Researcher: The target is a heavy-metal-associated domain protein from Bacillota. Its sequence, possibly just one domain of the protein, is: MGTITKQYTLEGLCCGNCAAKIKKDVSLLNGVRSADVNTDTALLSLEIDSGWNPDVLSGEITRIAAAHDEDIIVKEALA

The starting binder is an antibody Fv, with heavy (HC) and light (LC) chains each numbered sequentially: VH: EVQLVESGGGLVQPGKSLKLSCEASGFTFSDFDMHWVRQAPGRGLESVAYIRDDGSKIKYADAVKGRFTVSRDNAKNLLFLQMNILKSEDTAMYYCARQDEDIIYWGQGTMVTVSS VL: DIQMTQSPSSLPASLGDRVTINCQASQDIFKNVNWYQQKPGKAPKLLIYYADELMDGVPSRFSGSGSGRDSSFTISSLESEDIGSYYCQQDFIQPMTFGPGTKLEIK

Co-folded model of the target and the binder:
Amino acid sequence: MGTITKQYTLEGLCCGNCAAKIKKDVSLLNGVRSADVNTDTALLSLEIDSGWNPDVLSGEITRIAAAHDEDIIVKEALA
Amino acid sequence: EVQLVESGGGLVQPGKSLKLSCEASGFTFSDFDMHWVRQAPGRGLESVAYIRDDGSKIKYADAVKGRFTVSRDNAKNLLFLQMNILKSEDTAMYYCARQDEDIIYWGQGTMVTVSS
Amino acid sequence: DIQMTQSPSSLPASLGDRVTINCQASQDIFKNVNWYQQKPGKAPKLLIYYADELMDGVPSRFSGSGSGRDSSFTISSLESEDIGSYYCQQDFIQPMTFGPGTKLEIK
């Protein structure tokens, strides 16, 4: 099974507690092998199974981020 | 060593006000979200208030909205709960709690009794 | 606010029994559930966080599981020191909320 890397910006992320909780919950999503959140850059980096729908994944990430901080805006990072 | 020491509890009549304090030591207070949690005698645990580490977000349980105000003084390592318009159902042990990600550290509590 | 329910409310058990307490959230909270033990007159003690992670110093007879809306807490072999009240708690959405508790008693 192949994997690909995907990155998102968590605009408005200002809390280490929120970052840790987002990282843990996103890691539980189907197709996500690992997740990391860099609090200095507000960057969420994922290792995901190839073939997963990125739009579905983005929606789930947005729901998780909003639960922990309703002011966070999730955007796909430009490579 | 993490220490949380609540004070300001006591006996008070319905309709009156009381202010609780929690003094924090053994950690950098301004790095952590804080909570007030209460427990009525013989009853379960009930969250009262939440305040973010920098004070920028505050949440209350429905039962206390409009009557209670949480605040913090990060320079003095103090957490406060101003309780107005007290009711008999507010009778409880009140705990100060520190959140470190998933881990909650509890103080020993201060008892508030609202009775005529 | 997320509502938490808990069953049973009272659990009489014998030493050495396997004990299970169930908890249900009003919405999907992933693994954002913690379990506390409380002795009379004492503050709650955190035993398990993030559904299944044991706090340091907590005996391995304690365990947790679950994700989504449903979670459970298990004592594999009950000891006399385990008597007390047990609470589940969610920390997915503030304010955090607790289950109503389970009183574990010697039968």
């Amino acid at each position: 099974m192949g994997t690909i890397t995907k990155q998102y910006t968590l605009e408005g992320l200002c809390c280490g507690n929120c970052a840790a909780k987002i990282k843990k919950d996103v890691s539980l999503l189907n197709g996500v092998r690992s997740a990391d959140v860099n609090t200095d850059t507000a960057l969420l980096s994922l290792e995901i199974d190839s073939g997963w729908n990125p739009d579905v994944l983005s929606g789930e990430i947005t729901r998780i981020a909003a639960a922990h901080d309703e002011d966070i805006i999730v955007k796909e990072a430009l490579a | 060593e993490v220490q949380l020491v609540e004070s300001g509890g006591g006996l008070v009549q319905p309709g009156k006000s009381l202010k609780l304090s929690c003094e924090a030591s053994g950690f950098t207070f301004s790095d952590f979200d804080m909570h007030w949690v209460r427990q009525a005698p013989g009853r379960g645990l009930e969250s009262v208030a939440y305040i973010r580490d920098d004070g920028s977000k505050i949440k209350y349980a429905d039962a206390v909205k409009g009557r209670f105000t949480v605040s913090r003084d990060n320079a003095k390592n103090l957490l406060f709960l101003q309780m107005n318009i007290l009711k008999s159902e507010d009778t409880a042990m009140y705990y100060c709690a520190r959140q470190d990600e998933d881990i909650i550290y509890w103080g020993q509590g201060t008892m508030v009794t609202v009775s005529s | 606010d997320i509502q938490m329910t808990q069953s049973p409310s009272s659990l009489p058990a014998s030493l050495g029994d396997r004990v299970t307490i169930n908890c249900q959230a009003s919405q999907d909270i992933f693994k954002n559930v913690n379990w506390y033990q409380q002795k009379p007159g004492k503050a709650p003690k955190l035993l398990i966080y993030y559904a299944d992670e044991l706090m340091d110093g907590v005996p391995s007879r304690f365990s947790g599981s679950g994700s989504g809306r449903d979670s459970s807490f298990t004592i594999s072999s009950l000891e006399s020191e385990d008597i007390g009240s047990y609470y589940c708690q969610q920390d997915f959405i503030q304010p955090m909320t607790f289950g109503p508790g389970t009183k574990l008693e010697i039968k």

Where is the site?

Modeller: It spans the target's helical stretches from Asn17 to Leu28 and Arg63 to His68, plus loop residues Cys14, Cys15, Asp69, Glu70 and Asp71. All structures and outcomes here are computed predictions, with no binding measured.

Researcher: What does HC Glu101→Gly do, in CDR-H3?

Modeller: Predicted affinity falls sharply. Glu101 packs against target Ala20 and has a backbone hydrogen bond with Asn17. The glycine design has no reliable pose, but lost packing and a floppier loop are plausible causes.

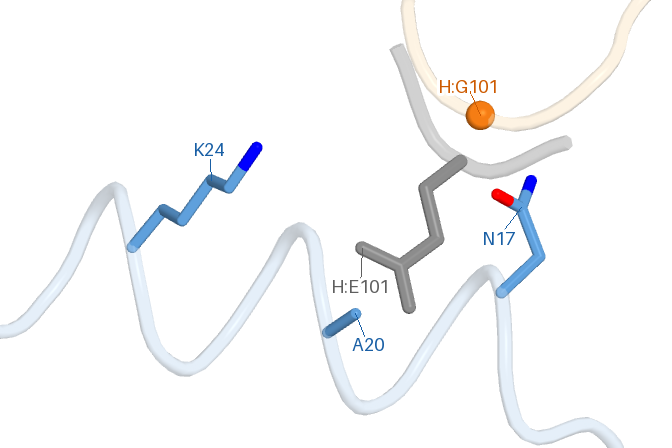
HC Glu101→Gly near target Asn17, Ala20 and Lys24, with the old side chain gray, the new orange and the target blue. Each close-up shows one of several predicted models, with close polar atoms joined by dashes; only those that persist from model to model count as bonds in the text.

Researcher: And HC Lys57→Phe with HC Asp100→Glu?

Modeller: The pair is predicted to impair binding severely. Lys57, in CDR-H2, forms salt bridges with target Asp69, Glu70 and Asp71, while Asp100 only grazes Asn17. Phenylalanine cannot pair with those acids, but with a combined edit and an uncertain pose, blame is unassigned.

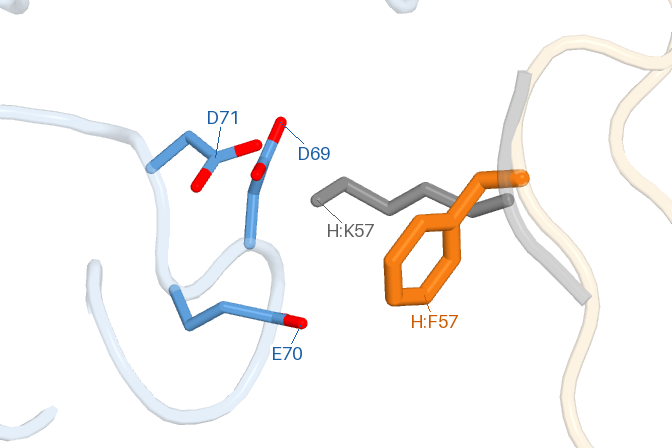
HC Lys57→Phe, overlaid on the earlier pose, near target Asp69, Glu70 and Asp71.

Researcher: What about HC Asp102→Ser?

Modeller: It is far less likely to bind, by the model. This CDR-H3 aspartate pairs with target Lys21 and Lys24. No dependable pose emerges with serine, presumably because a neutral hydroxyl cannot balance those charges.

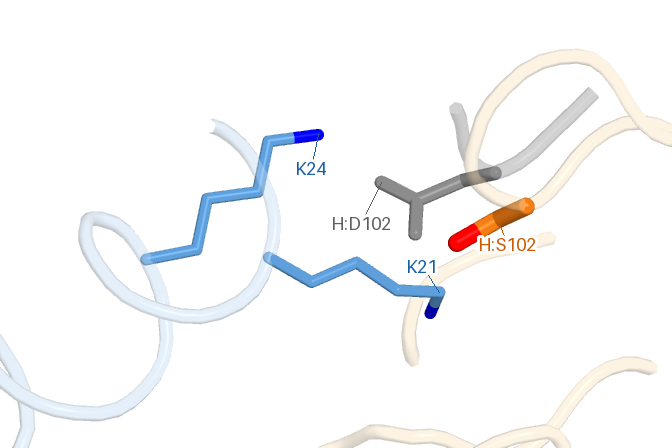
HC Asp102→Ser near target Lys21 and Lys24.

Researcher: How does HC Arg52→Leu fare, in CDR-H2?

Modeller: The modelled interaction gets weaker. Arginine's salt bridge to target Asp69 gives way to leucine packing on Cys15, and HC Lys57 loses its bridge to Glu70. The nonpolar contact seems a poor exchange.

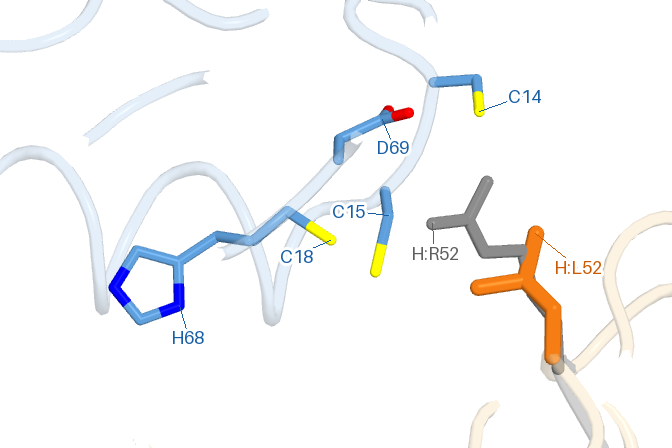
HC Arg52→Leu near target Cys14, Cys15, Cys18, His68 and Asp69.

Researcher: And HC Glu101→Tyr together with HC Asp102→Gln?

Modeller: That is expected to hurt badly. The original acids contact target Asn17, Ala20, Lys21 and Lys24, and the model cannot place their replacements with confidence. Removing negative charge beside the lysines may be responsible, though the edits cannot be separated.

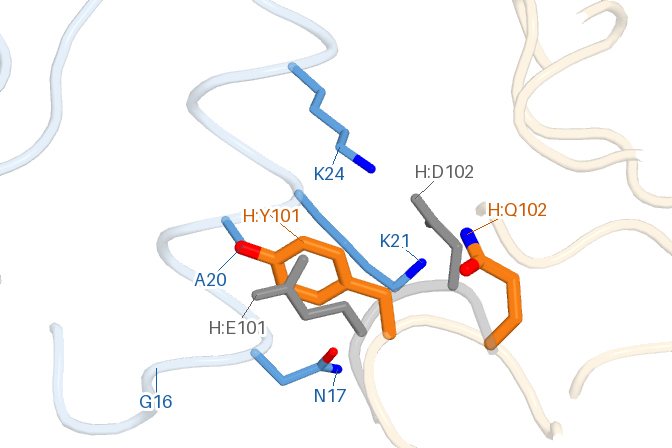
HC Glu101→Tyr and Asp102→Gln, overlaid on the earlier pose, near target Gly16, Asn17, Ala20, Lys21 and Lys24.

Researcher: What happens with LC Asn32→Thr, in CDR-L1?

Modeller: Predicted affinity falls steeply. Asparagine hydrogen-bonds to target Asp25. The threonine design's pose is unresolved; its shorter, branched side chain may not reproduce the amide's geometry.

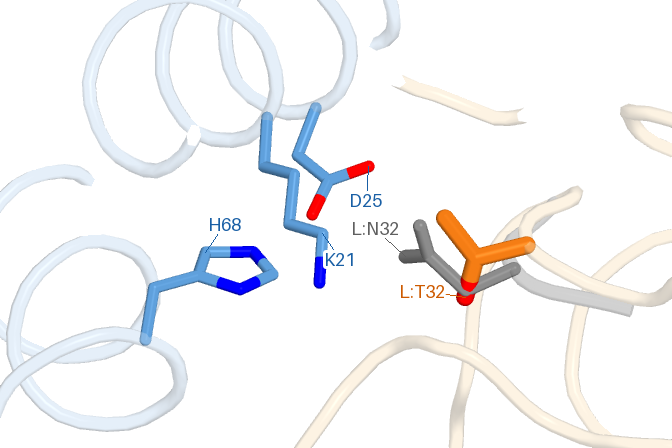
LC Asn32→Thr near target Lys21, Asp25 and His68.

Researcher: What about HC Arg52→Trp?

Modeller: It is predicted to impair binding. Tryptophan lies against target Cys14, Cys15, Cys18 and Asp69, but the Asp69 salt bridge disappears, as does HC Lys57's bridge to Glu70. As with leucine, packing apparently cannot replace positive charge here.

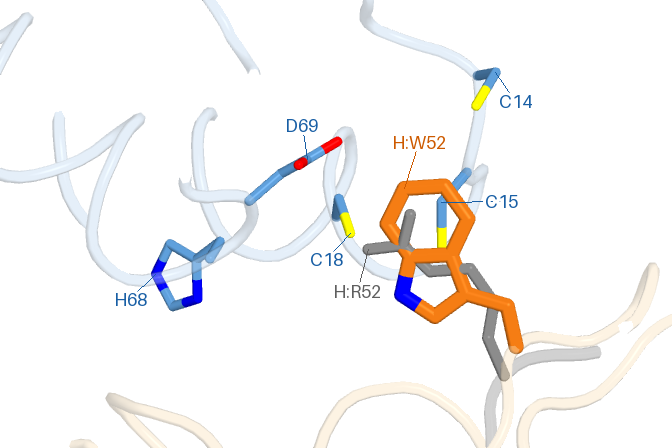
HC Arg52→Trp near target Cys14, Cys15, Cys18, His68 and Asp69.

Researcher: And LC Lys31→Tyr with LC Phe92→Val?

Modeller: The modelled interaction gets stronger, making this the incumbent. In CDR-L1, tyrosine rests on target Leu28 as lysine does, perhaps offering a better nonpolar surface. In CDR-L3, valine keeps phenylalanine's packing on Ala67 and His68 but loses the backbone hydrogen bond with His68. LC Phe30 meanwhile leaves target Leu28 and Leu29 and picks up Ala67. Neither edit can be credited alone.

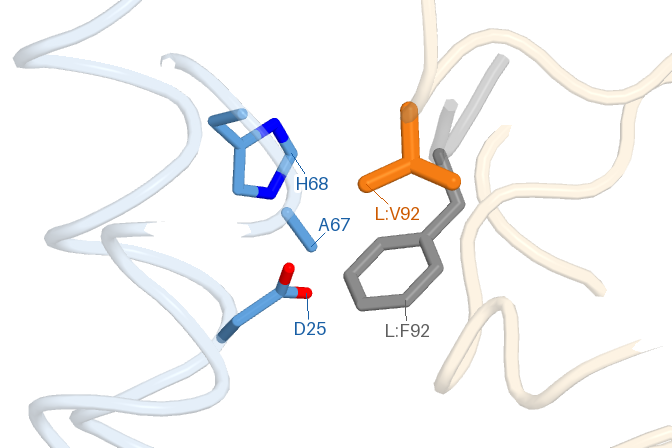
LC Phe92→Val near target Asp25, Ala67 and His68.

Researcher: What does HC Gln99→Glu do, in CDR-H3?

Modeller: Against the new incumbent, predicted affinity falls a long way. Glutamine packs on target Asn17; glutamate adds a hydrogen bond there and a salt bridge to Lys21. However, HC Asp102 loses its bridge to Lys21, and HC Glu101 its backbone hydrogen bond with it. With LC Asp91 also nearby, the acids may be overcrowded.

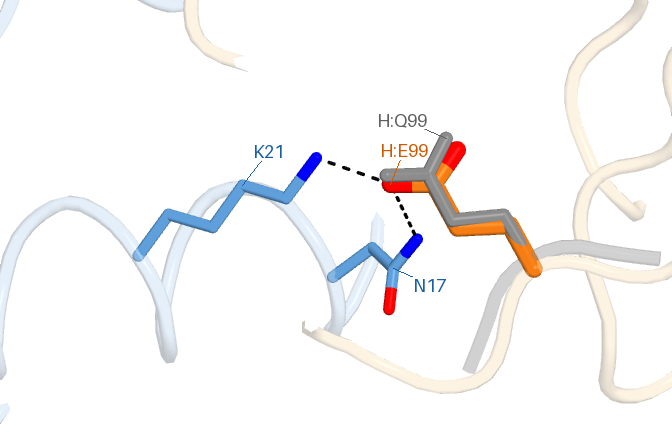
HC Gln99→Glu near target Asn17 and Lys21.

Researcher: And LC Asp52→Trp, in CDR-L2?

Modeller: It is predicted to improve binding and is carried forward. Aspartate makes no consistent target contact, whereas tryptophan reaches Leu28. Covering that hydrophobic side chain, with no existing contact to sacrifice, probably explains the gain.

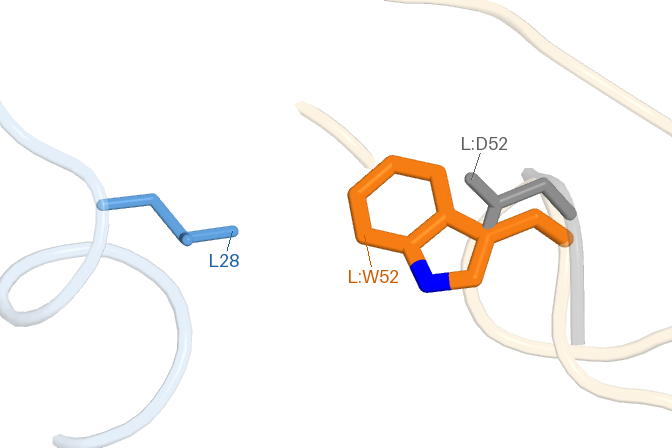
LC Asp52→Trp near target Leu28.

Researcher: How about LC Asp91→Thr, in CDR-L3?

Modeller: This design is more likely to bind, by the model, and becomes the incumbent. A backbone hydrogen bond with target Lys21 replaces aspartate's salt bridge to it. HC Glu101 trades its backbone bond with Lys21 for a bridge to Lys24, LC Asn32 gains a hydrogen bond to Lys21, and LC Ile93 packs on Ala67. Lys21 may be better served by fewer competing acids.

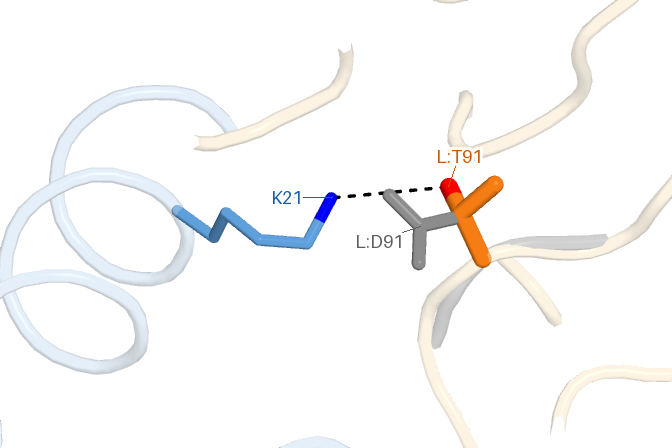
LC Asp91→Thr near target Lys21.

Researcher: What about LC Phe30→Val, in CDR-L1?

Modeller: The modelled interaction gets much weaker. Phenylalanine covers target Asp25, Arg63, Ile64 and Ala67; valine reaches only Asp25 and Ile64. HC Arg52 and Lys57 also lose their bridges to target Asp69, suggesting that the ring helps seat the whole antibody.

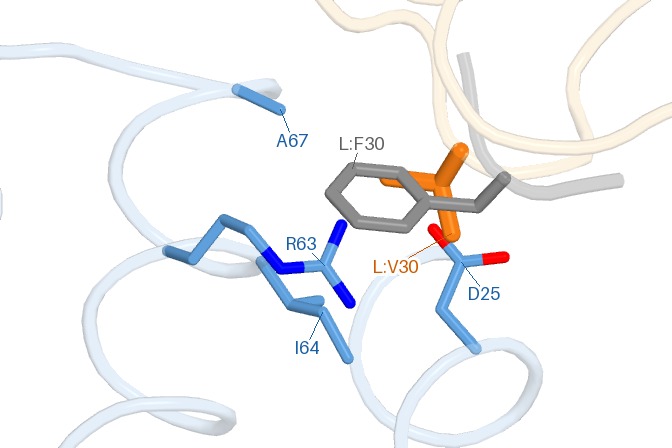
LC Phe30→Val near target Asp25, Arg63, Ile64 and Ala67.

Researcher: And HC Glu101→Ser with LC Asn32→His?

Modeller: Together they are expected to hurt greatly. Serine keeps the backbone bond with target Asn17 but loses the Ala20 packing and Lys24 bridge. Histidine still hydrogen-bonds to Asp25 and packs against it, Lys21 and His68, but loses the Lys21 hydrogen bond. HC Lys57 lets go of Glu70 and Asp71, and HC Lys59 of Glu70. Either edit could be responsible.

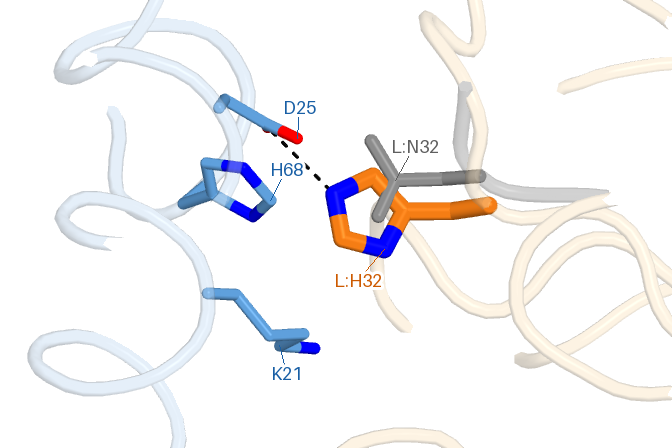
LC Asn32→His near target Lys21, Asp25 and His68.

Researcher: What does HC Gln99→Glu do in the current incumbent?

Modeller: Predicted affinity is about unchanged, so the incumbent stays. Glutamine only brushes target Asn17 and Lys21. Glutamate bonds to both, but displaces HC Asp102 and LC Asn32 from Lys21. The earlier penalty may be absent because LC Asp91 is gone, though LC Trp52 is also new.

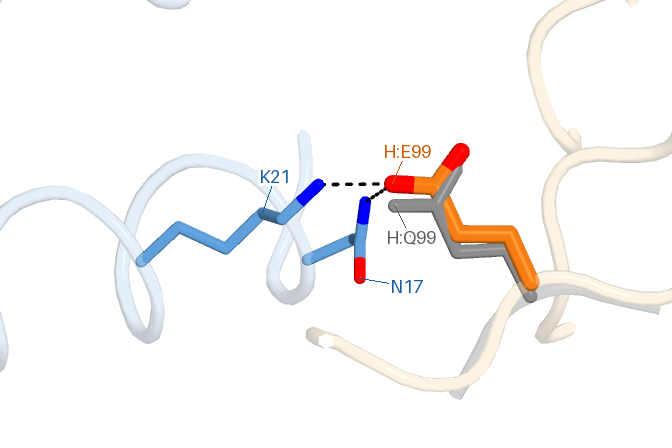
HC Gln99→Glu beside target Asn17 and Lys21.

Researcher: And HC Phe32→Asp, in CDR-H1?

Modeller: The modelled interaction stays much the same, and the edit is not kept. Neither residue holds a target contact. HC Glu101 loses its bridge to target Lys24, at little apparent cost.

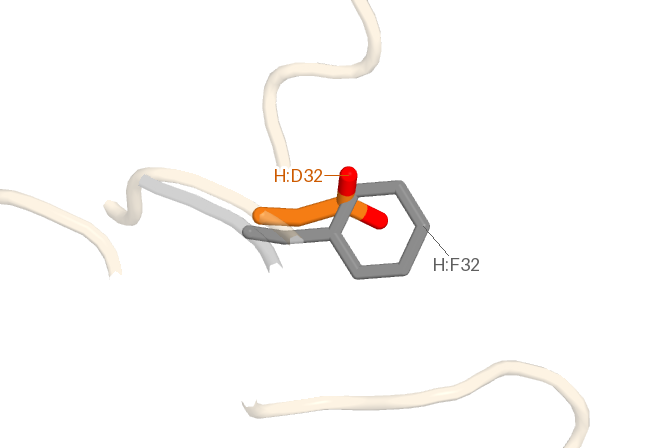
HC Phe32→Asp, with no target residue close enough to draw.

Researcher: Which design is best overall?

Modeller: The one carrying LC Lys31→Tyr, Asp52→Trp, Asp91→Thr and Phe92→Val, with HC unchanged. Its predicted affinity is far above the start's, and its interface is confidently modelled. The sequence is: VH: EVQLVESGGGLVQPGKSLKLSCEASGFTFSDFDMHWVRQAPGRGLESVAYIRDDGSKIKYADAVKGRFTVSRDNAKNLLFLQMNILKSEDTAMYYCARQDEDIIYWGQGTMVTVSS VL: DIQMTQSPSSLPASLGDRVTINCQASQDIFYNVNWYQQKPGKAPKLLIYYAWELMDGVPSRFSGSGSGRDSSFTISSLESEDIGSYYCQQTVIQPMTFGPGTKLEIK

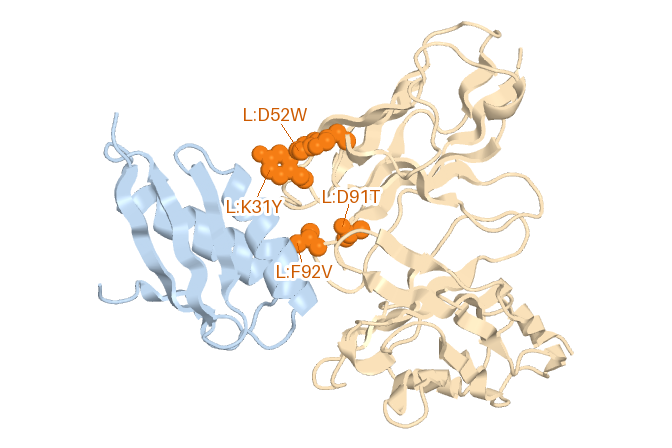
The final complex, with the target pale blue, the binder pale orange and side chains that differ from the start as orange spheres.

Researcher: What does this target want from a binder?

Modeller: The predictions favor positive side chains at HC 52, 57 and 59, facing the target's acidic loop from Asp69 to Asp71. They favor glutamate at HC 101, against target Asn17 and Ala20, and aspartate at HC 102, against Lys21 and Lys24. Around target Lys21 and Asp25, they prefer neutral polar partners on the light chain: LC Asn32 and Thr91.

Aromatic rings suit the helical surface, with LC Phe30 across target Ile64 and Ala67, and LC Trp52 joining Tyr31 and Tyr50 on Leu28. The predictions argue against shrinking LC Phe30, replacing LC Asn32, stripping the side chains at HC 101 or 102, trading HC Arg52's charge for packing, or crowding more acids around target Lys21.